User: The target is a DUF2249 domain-containing protein from Betaproteobacteria.

Target sequence: MRVIDARGLEPPEPFERVMEALSVMEPEGQVLLILNREPFPLYRVLRVNGYRHETKAFPDGRFEIVISQGTG

Starting antibody Fv, numbered sequentially along each chain: VH: QVQLVQSGAEVKKPGASVKVSCKASGYNLKGVFINWVRQAPRQGLEWMGMIALKLVYERYAQKFKDRVTMTRDTSTSTVYMELSSLRSEDTAVYYCARITYSRGPEGLDYWGQGTLVTVSS VL: DIVMTQTPLSLSVTPGQPASISCRSSESLLKSDGDSSLYWYLHKPGQPPQLLIYLASNRASGVPDRFSGSGSGTDFTLKISRVEAEDVGVYYCMQNLKYSYTFGGGTKVEIK

Here is the predicted structure of the unmutated complex.
Amino acid sequence: MRVIDARGLEPPEPFERVMEALSVMEPEGQVLLILNREPFPLYRVLRVNGYRHETKAFPDGRFEIVISQGTG
Amino acid sequence: QVQLVQSGAEVKKPGASVKVSCKASGYNLKGVFINWVRQAPRQGLEWMGMIALKLVYERYAQKFKDRVTMTRDTSTSTVYMELSSLRSEDTAVYYCARITYSRGPEGLDYWGQGTLVTVSS
Amino acid sequence: DIVMTQTPLSLSVTPGQPASISCRSSESLLKSDGDSSLYWYLHKPGQPPQLLIYLASNRASGVPDRFSGSGSGTDFTLKISRVEAEDVGVYYCMQNLKYSYTFGGGTKVEIK
């Protein structure tokens, strides 16, 4: 699993780093994205590319988004 | 080992559109992003935008975002850059260049041969 | 956008002599990992641009060791220890720190 801690990064860097990781991800791989806000615009890009995500919010205000290949 | 081959030179009138192709071939095209860079006569290099070869993802430089469209044909590993509402100052050599996140430097390490687009009345 | 300023605009160099090209950015190009997001290209007549130096100081594959890059943050230098005829062309610095790529204005190098 590749971890991308994007807390403190400014747009578009979090999205660019996710797309870089997804471009080389194996079919069984996962990417963990960590942000201080929920990345709603990213979810459409993931869906268009056939990925799925699971988002968990934490008491400290961080969001963890696990991205994987969607079932076809 | 990677090659980027572009379509041939074009002559256009002001107000027209041009569509330049860039075909990627070679070993391991995974993680490839194609960037478009142009050079007008007696001018420097200017980045126009980028498009992922194998993902639905593209981003345009602010200067061009209202006039440029980039598309891909994943089956042929070909990307296209279309520039509309052409003006004389759009006369330039247009290059495609790759960046890869699979292996290699983070810069634009391999370039196509360039496509001359001439906009004249 | 980050503005990249190159000096000089041109150099006329006797073969075998050194050359030095400066690039200055309007913002720091330093990344959190300590690398600077700065690249050098050579654009020879009749050829596409060629990557010479990546991340300020690393030579790209196949680039002769007479080329070296240095600098960090906002001030960067490309040096050619002994200029050869094949080094003629326009040299550009480039940044991609914010994924809004910009090039310097170029430095033309000629043989005298």

Advisor: All structures and binding effects described here come from a prediction model, not from laboratory measurements.

User: The first round swaps heavy-chain arginine 59 to serine. In CDR-H2, the arginine forms a salt bridge with target Glu16. What happens?

Advisor: Predicted binding is greatly reduced, and no reliable pose emerges. Serine is short and uncharged, so losing the salt bridge is the likely cause. The starting design remains the reference, the best so far, on which each round builds.

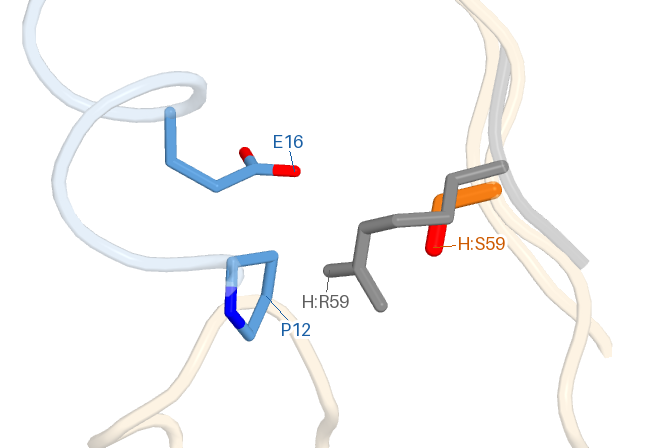
Heavy-chain arginine 59 (gray) to serine (orange), overlaid on the earlier pose, with target Pro12 and Glu16 in blue. These views use one predicted model apiece and draw its polar contacts as dashes; only those that persist from model to model count as bonds in the text.

User: What about heavy-chain tyrosine 57 to phenylalanine? This CDR-H2 tyrosine hydrogen-bonds to target Glu16 and rests against Glu16 and Met19.

Advisor: The swap is expected to reduce affinity sharply, and the antibody's placement becomes uncertain. Phenylalanine keeps the ring but lacks the hydroxyl, suggesting that the hydrogen bond matters.

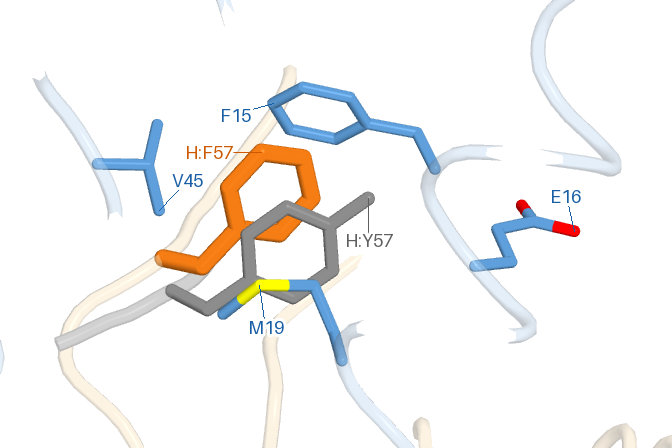
Heavy-chain tyrosine 57 to phenylalanine, with target Phe15, Glu16, Met19 and Val45.

User: Next come heavy-chain phenylalanine 33 to isoleucine and tyrosine 101 to asparagine. Phe33 in CDR-H1 contacts target Met19 and Ser23, while Tyr101 in CDR-H3 lies against target Glu20.

Advisor: Predicted binding is much reduced, with no dependable pose. Two smaller side chains may leave gaps where the rings sit, but this round cannot separate their effects.

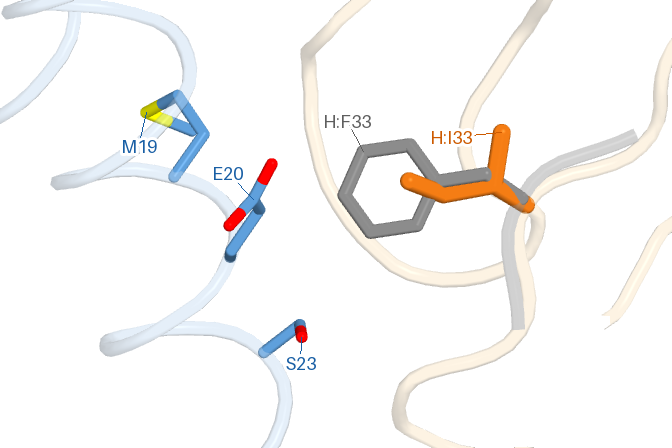
Heavy-chain phenylalanine 33 to isoleucine, overlaid on the earlier pose, with target Met19, Glu20 and Ser23.

User: And heavy-chain tyrosine 101 to lysine, replacing that same ring against target Glu20?

Advisor: Predicted binding is improved, and this becomes the reference. Lys101 still contacts Glu20. Heavy-chain Phe33 gains packing against target Glu20, as does heavy-chain Val56 against target Asn49, while light-chain Tyr99 loses its hydrogen bond to Glu20. A positive charge probably suits this acidic helix, although the lysine forms no salt bridge.

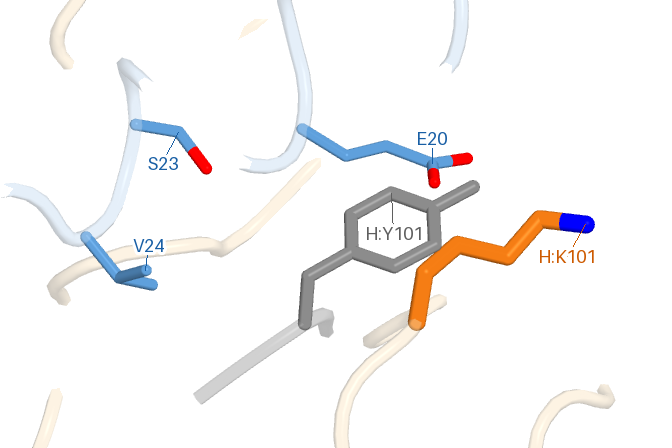
Heavy-chain tyrosine 101 to lysine, with target Glu20, Ser23 and Val24.

User: How does heavy-chain valine 56 to serine fare? The CDR-H2 valine sits against target Val48 and Asn49, and its backbone hydrogen-bonds to Asn49.

Advisor: Expected affinity drops steeply, and the model finds no trustworthy arrangement. Serine could still offer the backbone bond, so the loss of nonpolar packing is the likelier explanation.

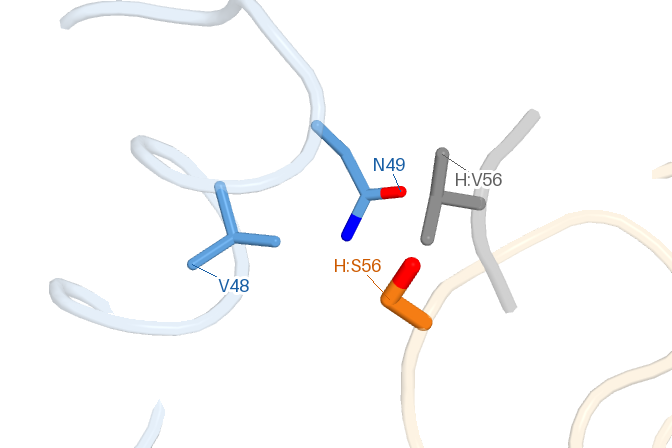
Heavy-chain valine 56 to serine, with target Val48 and Asn49.

User: This round pairs heavy-chain lysine 30 to alanine with leucine 55 to serine. Lys30 in CDR-H1 touches target Val24 and forms a salt bridge with Glu26. Leu55 in CDR-H2 nestles among target Met19, Leu22, Ser23, Asn49 and Tyr51.

Advisor: Together they greatly reduce predicted binding and leave the pose unresolved. Removing the charge pair, emptying a largely hydrophobic patch, or both could be responsible.

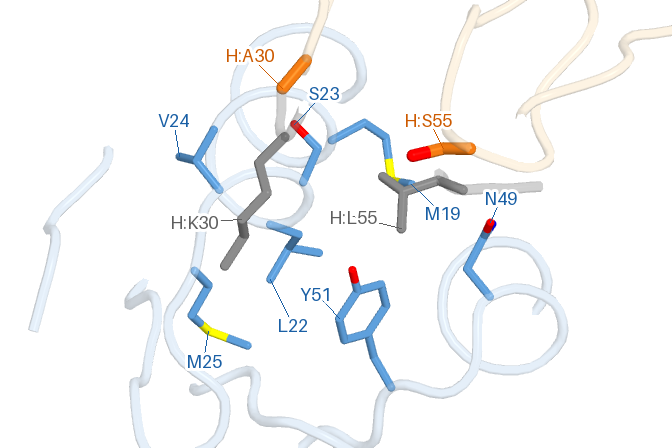
Heavy-chain leucine 55 to serine and lysine 30 to alanine, with target residues including Met19, Leu22, Val24 and Tyr51.

User: What about heavy-chain arginine 103 to glutamine? This CDR-H3 arginine has no consistent target contact.

Advisor: Predicted binding is essentially unchanged, so the reference keeps arginine. Glutamine only grazes target Glu13, Arg17 and Glu20. Neither side chain seems to contribute much in this version of the loop.

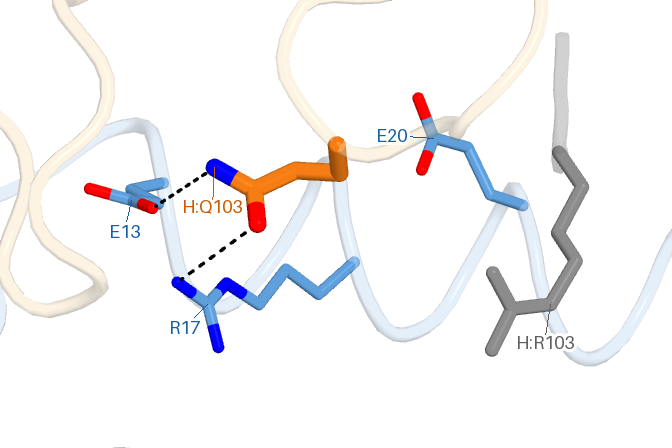
Heavy-chain arginine 103 to glutamine, with the old binder overlaid on the new pose beside target Glu13, Arg17 and Glu20.

User: Now heavy-chain glycine 31 to tyrosine accompanies tyrosine 57 to phenylalanine. Gly31 in CDR-H1 brushes target Ser23 and Val24, while Tyr57 hydrogen-bonds to target Glu16 and contacts Met19.

Advisor: Predicted binding is strongly reduced, without a credible pose. Losing the Tyr57 hydroxyl is very costly on its own in the starting design, so this says little about tyrosine at 31.

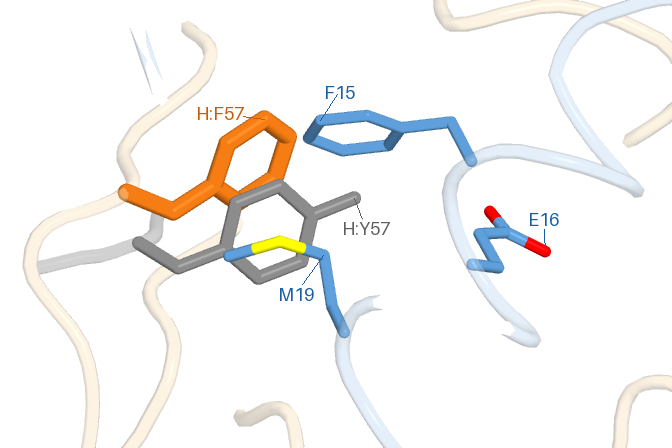
Heavy-chain tyrosine 57 to phenylalanine, with target Phe15, Glu16 and Met19.

User: What does heavy-chain lysine 101 to arginine do? The lysine leans on target Glu20.

Advisor: It is expected to enhance affinity and gives the new reference. Arg101 contacts target Glu13, Glu16 and Arg17, forms a salt bridge with Glu16, and hydrogen-bonds to Glu20 through its backbone. The charge is the same, so arginine's longer reach and broad guanidinium group probably explain the gain.

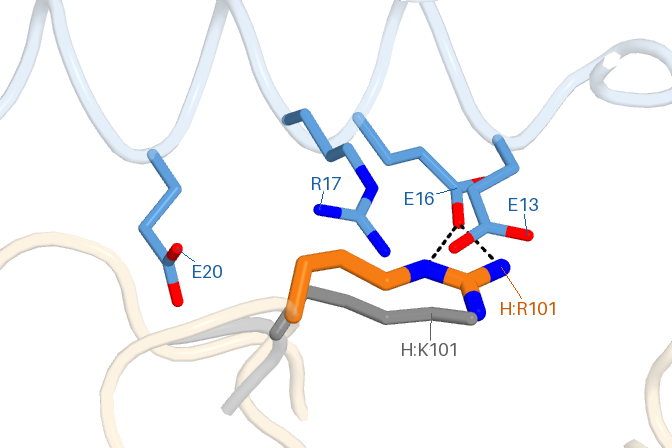
Heavy-chain lysine 101 to arginine, with the old binder overlaid on the new pose beside target Glu13, Glu16, Arg17 and Glu20.

User: Next are heavy-chain serine 102 to arginine and light-chain tyrosine 99 to glutamate. Ser102 in CDR-H3 hydrogen-bonds to target Glu20 through both backbone and side chain. Tyr99 in CDR-L3 now just skims target Pro11 and Pro12.

Advisor: Predicted binding is improved, and both swaps join the reference. Arg102 keeps the backbone bond and lies against target Arg17 despite their like charges, while Glu99 still only skims the prolines. Heavy-chain Arg103 gains a backbone hydrogen bond to target Glu20 and contact with Val24. CDR-H3 may be better seated, though neither swap can be credited alone.

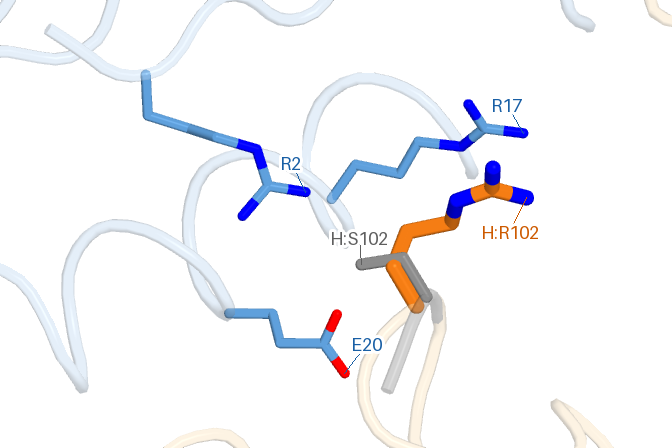
Heavy-chain serine 102 to arginine, with target Arg2, Arg17 and Glu20.

User: And heavy-chain glycine 104 to tyrosine? This CDR-H3 glycine makes no lasting contact with the target.

Advisor: Predicted binding is reduced. Tyrosine finds no stable contact either. Heavy-chain Arg103 gains a salt bridge with target Glu20, but it and Arg102 lose their backbone bonds to that residue, and Arg103 leaves target Val24. Glycine probably permits the loop shape those bonds need.

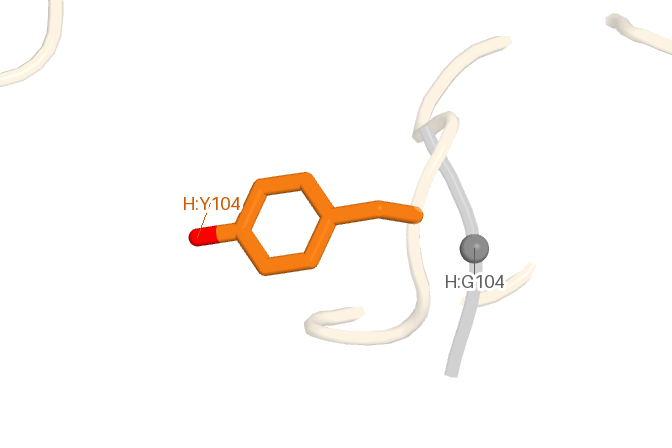
Heavy-chain glycine 104 to tyrosine, with no target residue close enough to draw.

User: Suppose heavy-chain glycine 104 to tyrosine comes with arginine 103 to glutamine. Gly104 stays clear of the target, while Arg103 touches target Glu20 and Val24, with a backbone bond to Glu20.

Advisor: The pair is expected to reduce affinity. Neither new residue holds a target contact. Heavy-chain Arg101 loses packing against target Glu16, although heavy-chain Glu106 no longer sits near the like-charged target Glu13. The tyrosine is costly by itself, so glutamine's share is unclear.

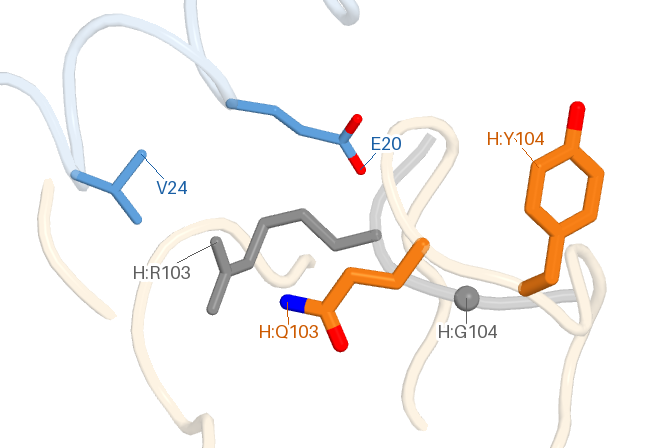
Heavy-chain arginine 103 to glutamine and glycine 104 to tyrosine, with target Glu20 and Val24.

User: What about heavy-chain phenylalanine 33 to isoleucine alone? The ring now rests against target Glu16.

Advisor: Predicted binding is greatly reduced. Isoleucine scarcely reaches Glu16, and heavy-chain Arg101, Arg102 and Arg103 all lose their backbone bonds to target Glu20. The ring may brace CDR-H3 as well as touch the target.

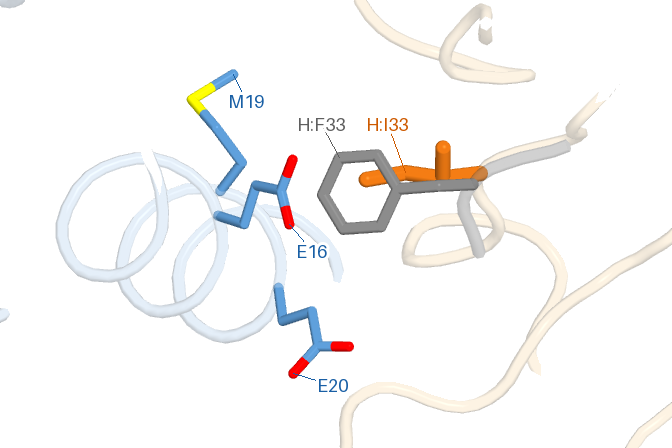
Heavy-chain phenylalanine 33 to isoleucine, with target Glu16, Met19 and Glu20.

User: How about light-chain glutamate 99 to tryptophan? The glutamate makes only glancing contact with target Pro11 and Pro12.

Advisor: A large reduction in affinity is expected. Tryptophan presses against target Phe15, Glu16 and Met19, and the pose shifts. Heavy-chain Tyr57 gains contact with Phe15 but loses its hydrogen bond and packing with Glu16, from which heavy-chain Met50 also separates. The bulky indole seems to gain its contacts by displacing more valuable ones.

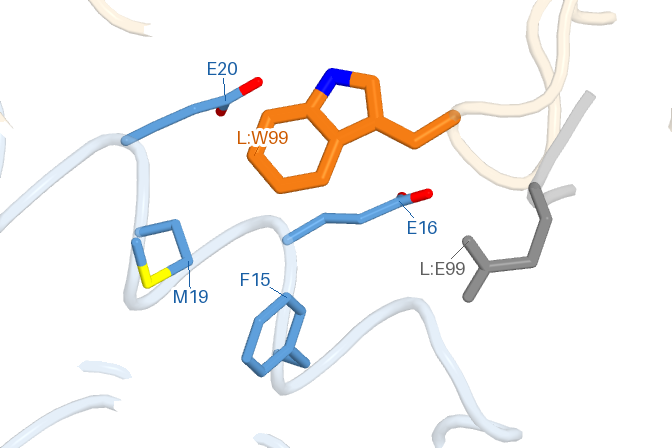
Light-chain glutamate 99 to tryptophan, with the old binder overlaid on the new pose beside target Phe15, Glu16, Met19 and Glu20.

User: This round combines heavy-chain arginine 103 to glutamine with light-chain tyrosine 101 to proline. The arginine meets target Glu20 and Val24 as before, and the CDR-L3 tyrosine has no persistent target contact.

Advisor: Predicted binding is reduced, and neither replacement engages the target steadily. Heavy-chain Tyr57 loses its hydrogen bond to target Glu16, and heavy-chain Arg101 loses its Glu16 packing and its backbone bond to target Glu20. Glu20 gains contact with heavy-chain Phe33 and a salt bridge with Arg102, and light-chain Glu99 bonds backbone to backbone with target Pro11, apparently without compensating. Either swap could be rearranging the loops.

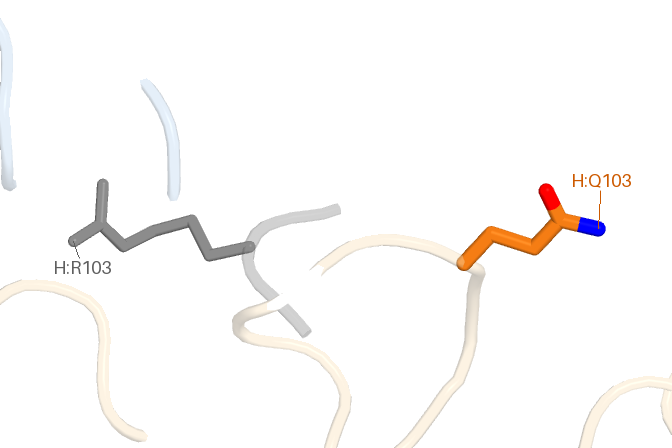
Heavy-chain arginine 103 to glutamine, with the old binder overlaid on the new pose and no target residue near enough to show.

User: And light-chain leucine 97 to histidine? This CDR-L3 leucine lies against target Glu10.

Advisor: Predicted binding is about unchanged, and the reference keeps leucine. Histidine makes the same contact, suggesting that this spot beside the target's loop tolerates either side chain.

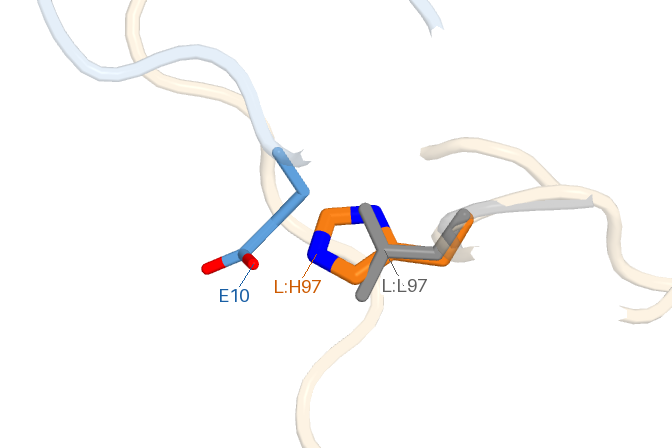
Light-chain leucine 97 to histidine, with target Glu10.

User: What happens with heavy-chain glycine 31 to asparagine? The glycine now lightly brushes target Glu20 and Ser23.

Advisor: It is expected to reduce affinity. Asparagine settles against target Glu20 and Val24, while heavy-chain Arg103 loses its backbone bond to Glu20 and its contact with Val24. The added side chain probably crowds CDR-H3.

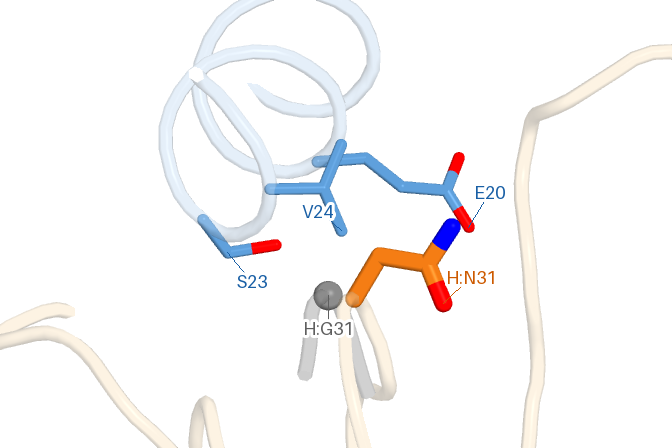
Heavy-chain glycine 31 to asparagine, with target Glu20, Ser23 and Val24.

User: Which design comes out best overall?

Advisor: It is the reference from round ten, carrying heavy-chain tyrosine 101 to arginine, heavy-chain serine 102 to arginine and light-chain tyrosine 99 to glutamate. Predicted binding is greatly improved over the start, and the interface is modelled with confidence.

Its sequence is: VH: QVQLVQSGAEVKKPGASVKVSCKASGYNLKGVFINWVRQAPRQGLEWMGMIALKLVYERYAQKFKDRVTMTRDTSTSTVYMELSSLRSEDTAVYYCARITRRRGPEGLDYWGQGTLVTVSS VL: DIVMTQTPLSLSVTPGQPASISCRSSESLLKSDGDSSLYWYLHKPGQPPQLLIYLASNRASGVPDRFSGSGSGTDFTLKISRVEAEDVGVYYCMQNLKESYTFGGGTKVEIK

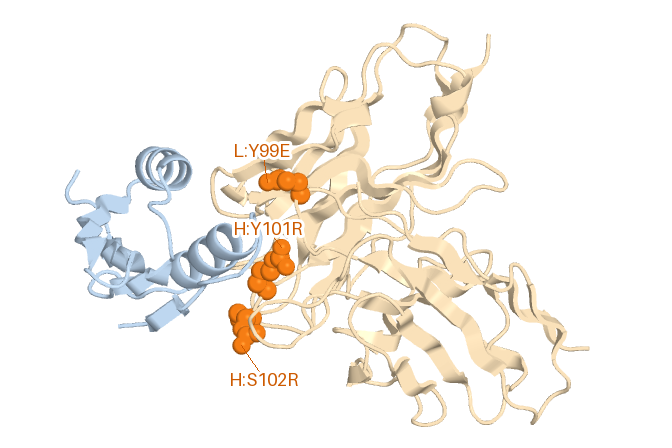
The whole final complex, with the target pale blue, the binder pale orange and side chains that differ from the start as orange spheres.

User: So what does this target want from a binder?

Advisor: The predictions favor positive charge and hydrogen-bond donors facing the target's acidic helix at Glu13, Glu16 and Glu20. On the heavy chain, that means arginine at 59 and a tyrosine hydroxyl at 57 for Glu16. At 101, arginine outperforms lysine, which outperforms tyrosine, and in the best design it forms salt bridges with both Glu13 and Glu16.

They also favor a heavy-chain backbone at 101 to 103 that hydrogen-bonds to target Glu20, apparently supported by phenylalanine at 33 and glycines at 31 and 104. Nonpolar heavy-chain Val56 suits target Val48 and Asn49. Heavy-chain Lys30, Leu55 and Arg102 and light-chain Glu99 are worth keeping, though the case for each rests mainly on paired swaps.

The predictions disfavor serine at heavy-chain 56 or 59, removal of the Tyr57 hydroxyl or Phe33 ring, added bulk at those glycines, and tryptophan at light-chain 99. New contacts appear not to pay when they disturb the hydrogen bonds to target Glu16 and Glu20.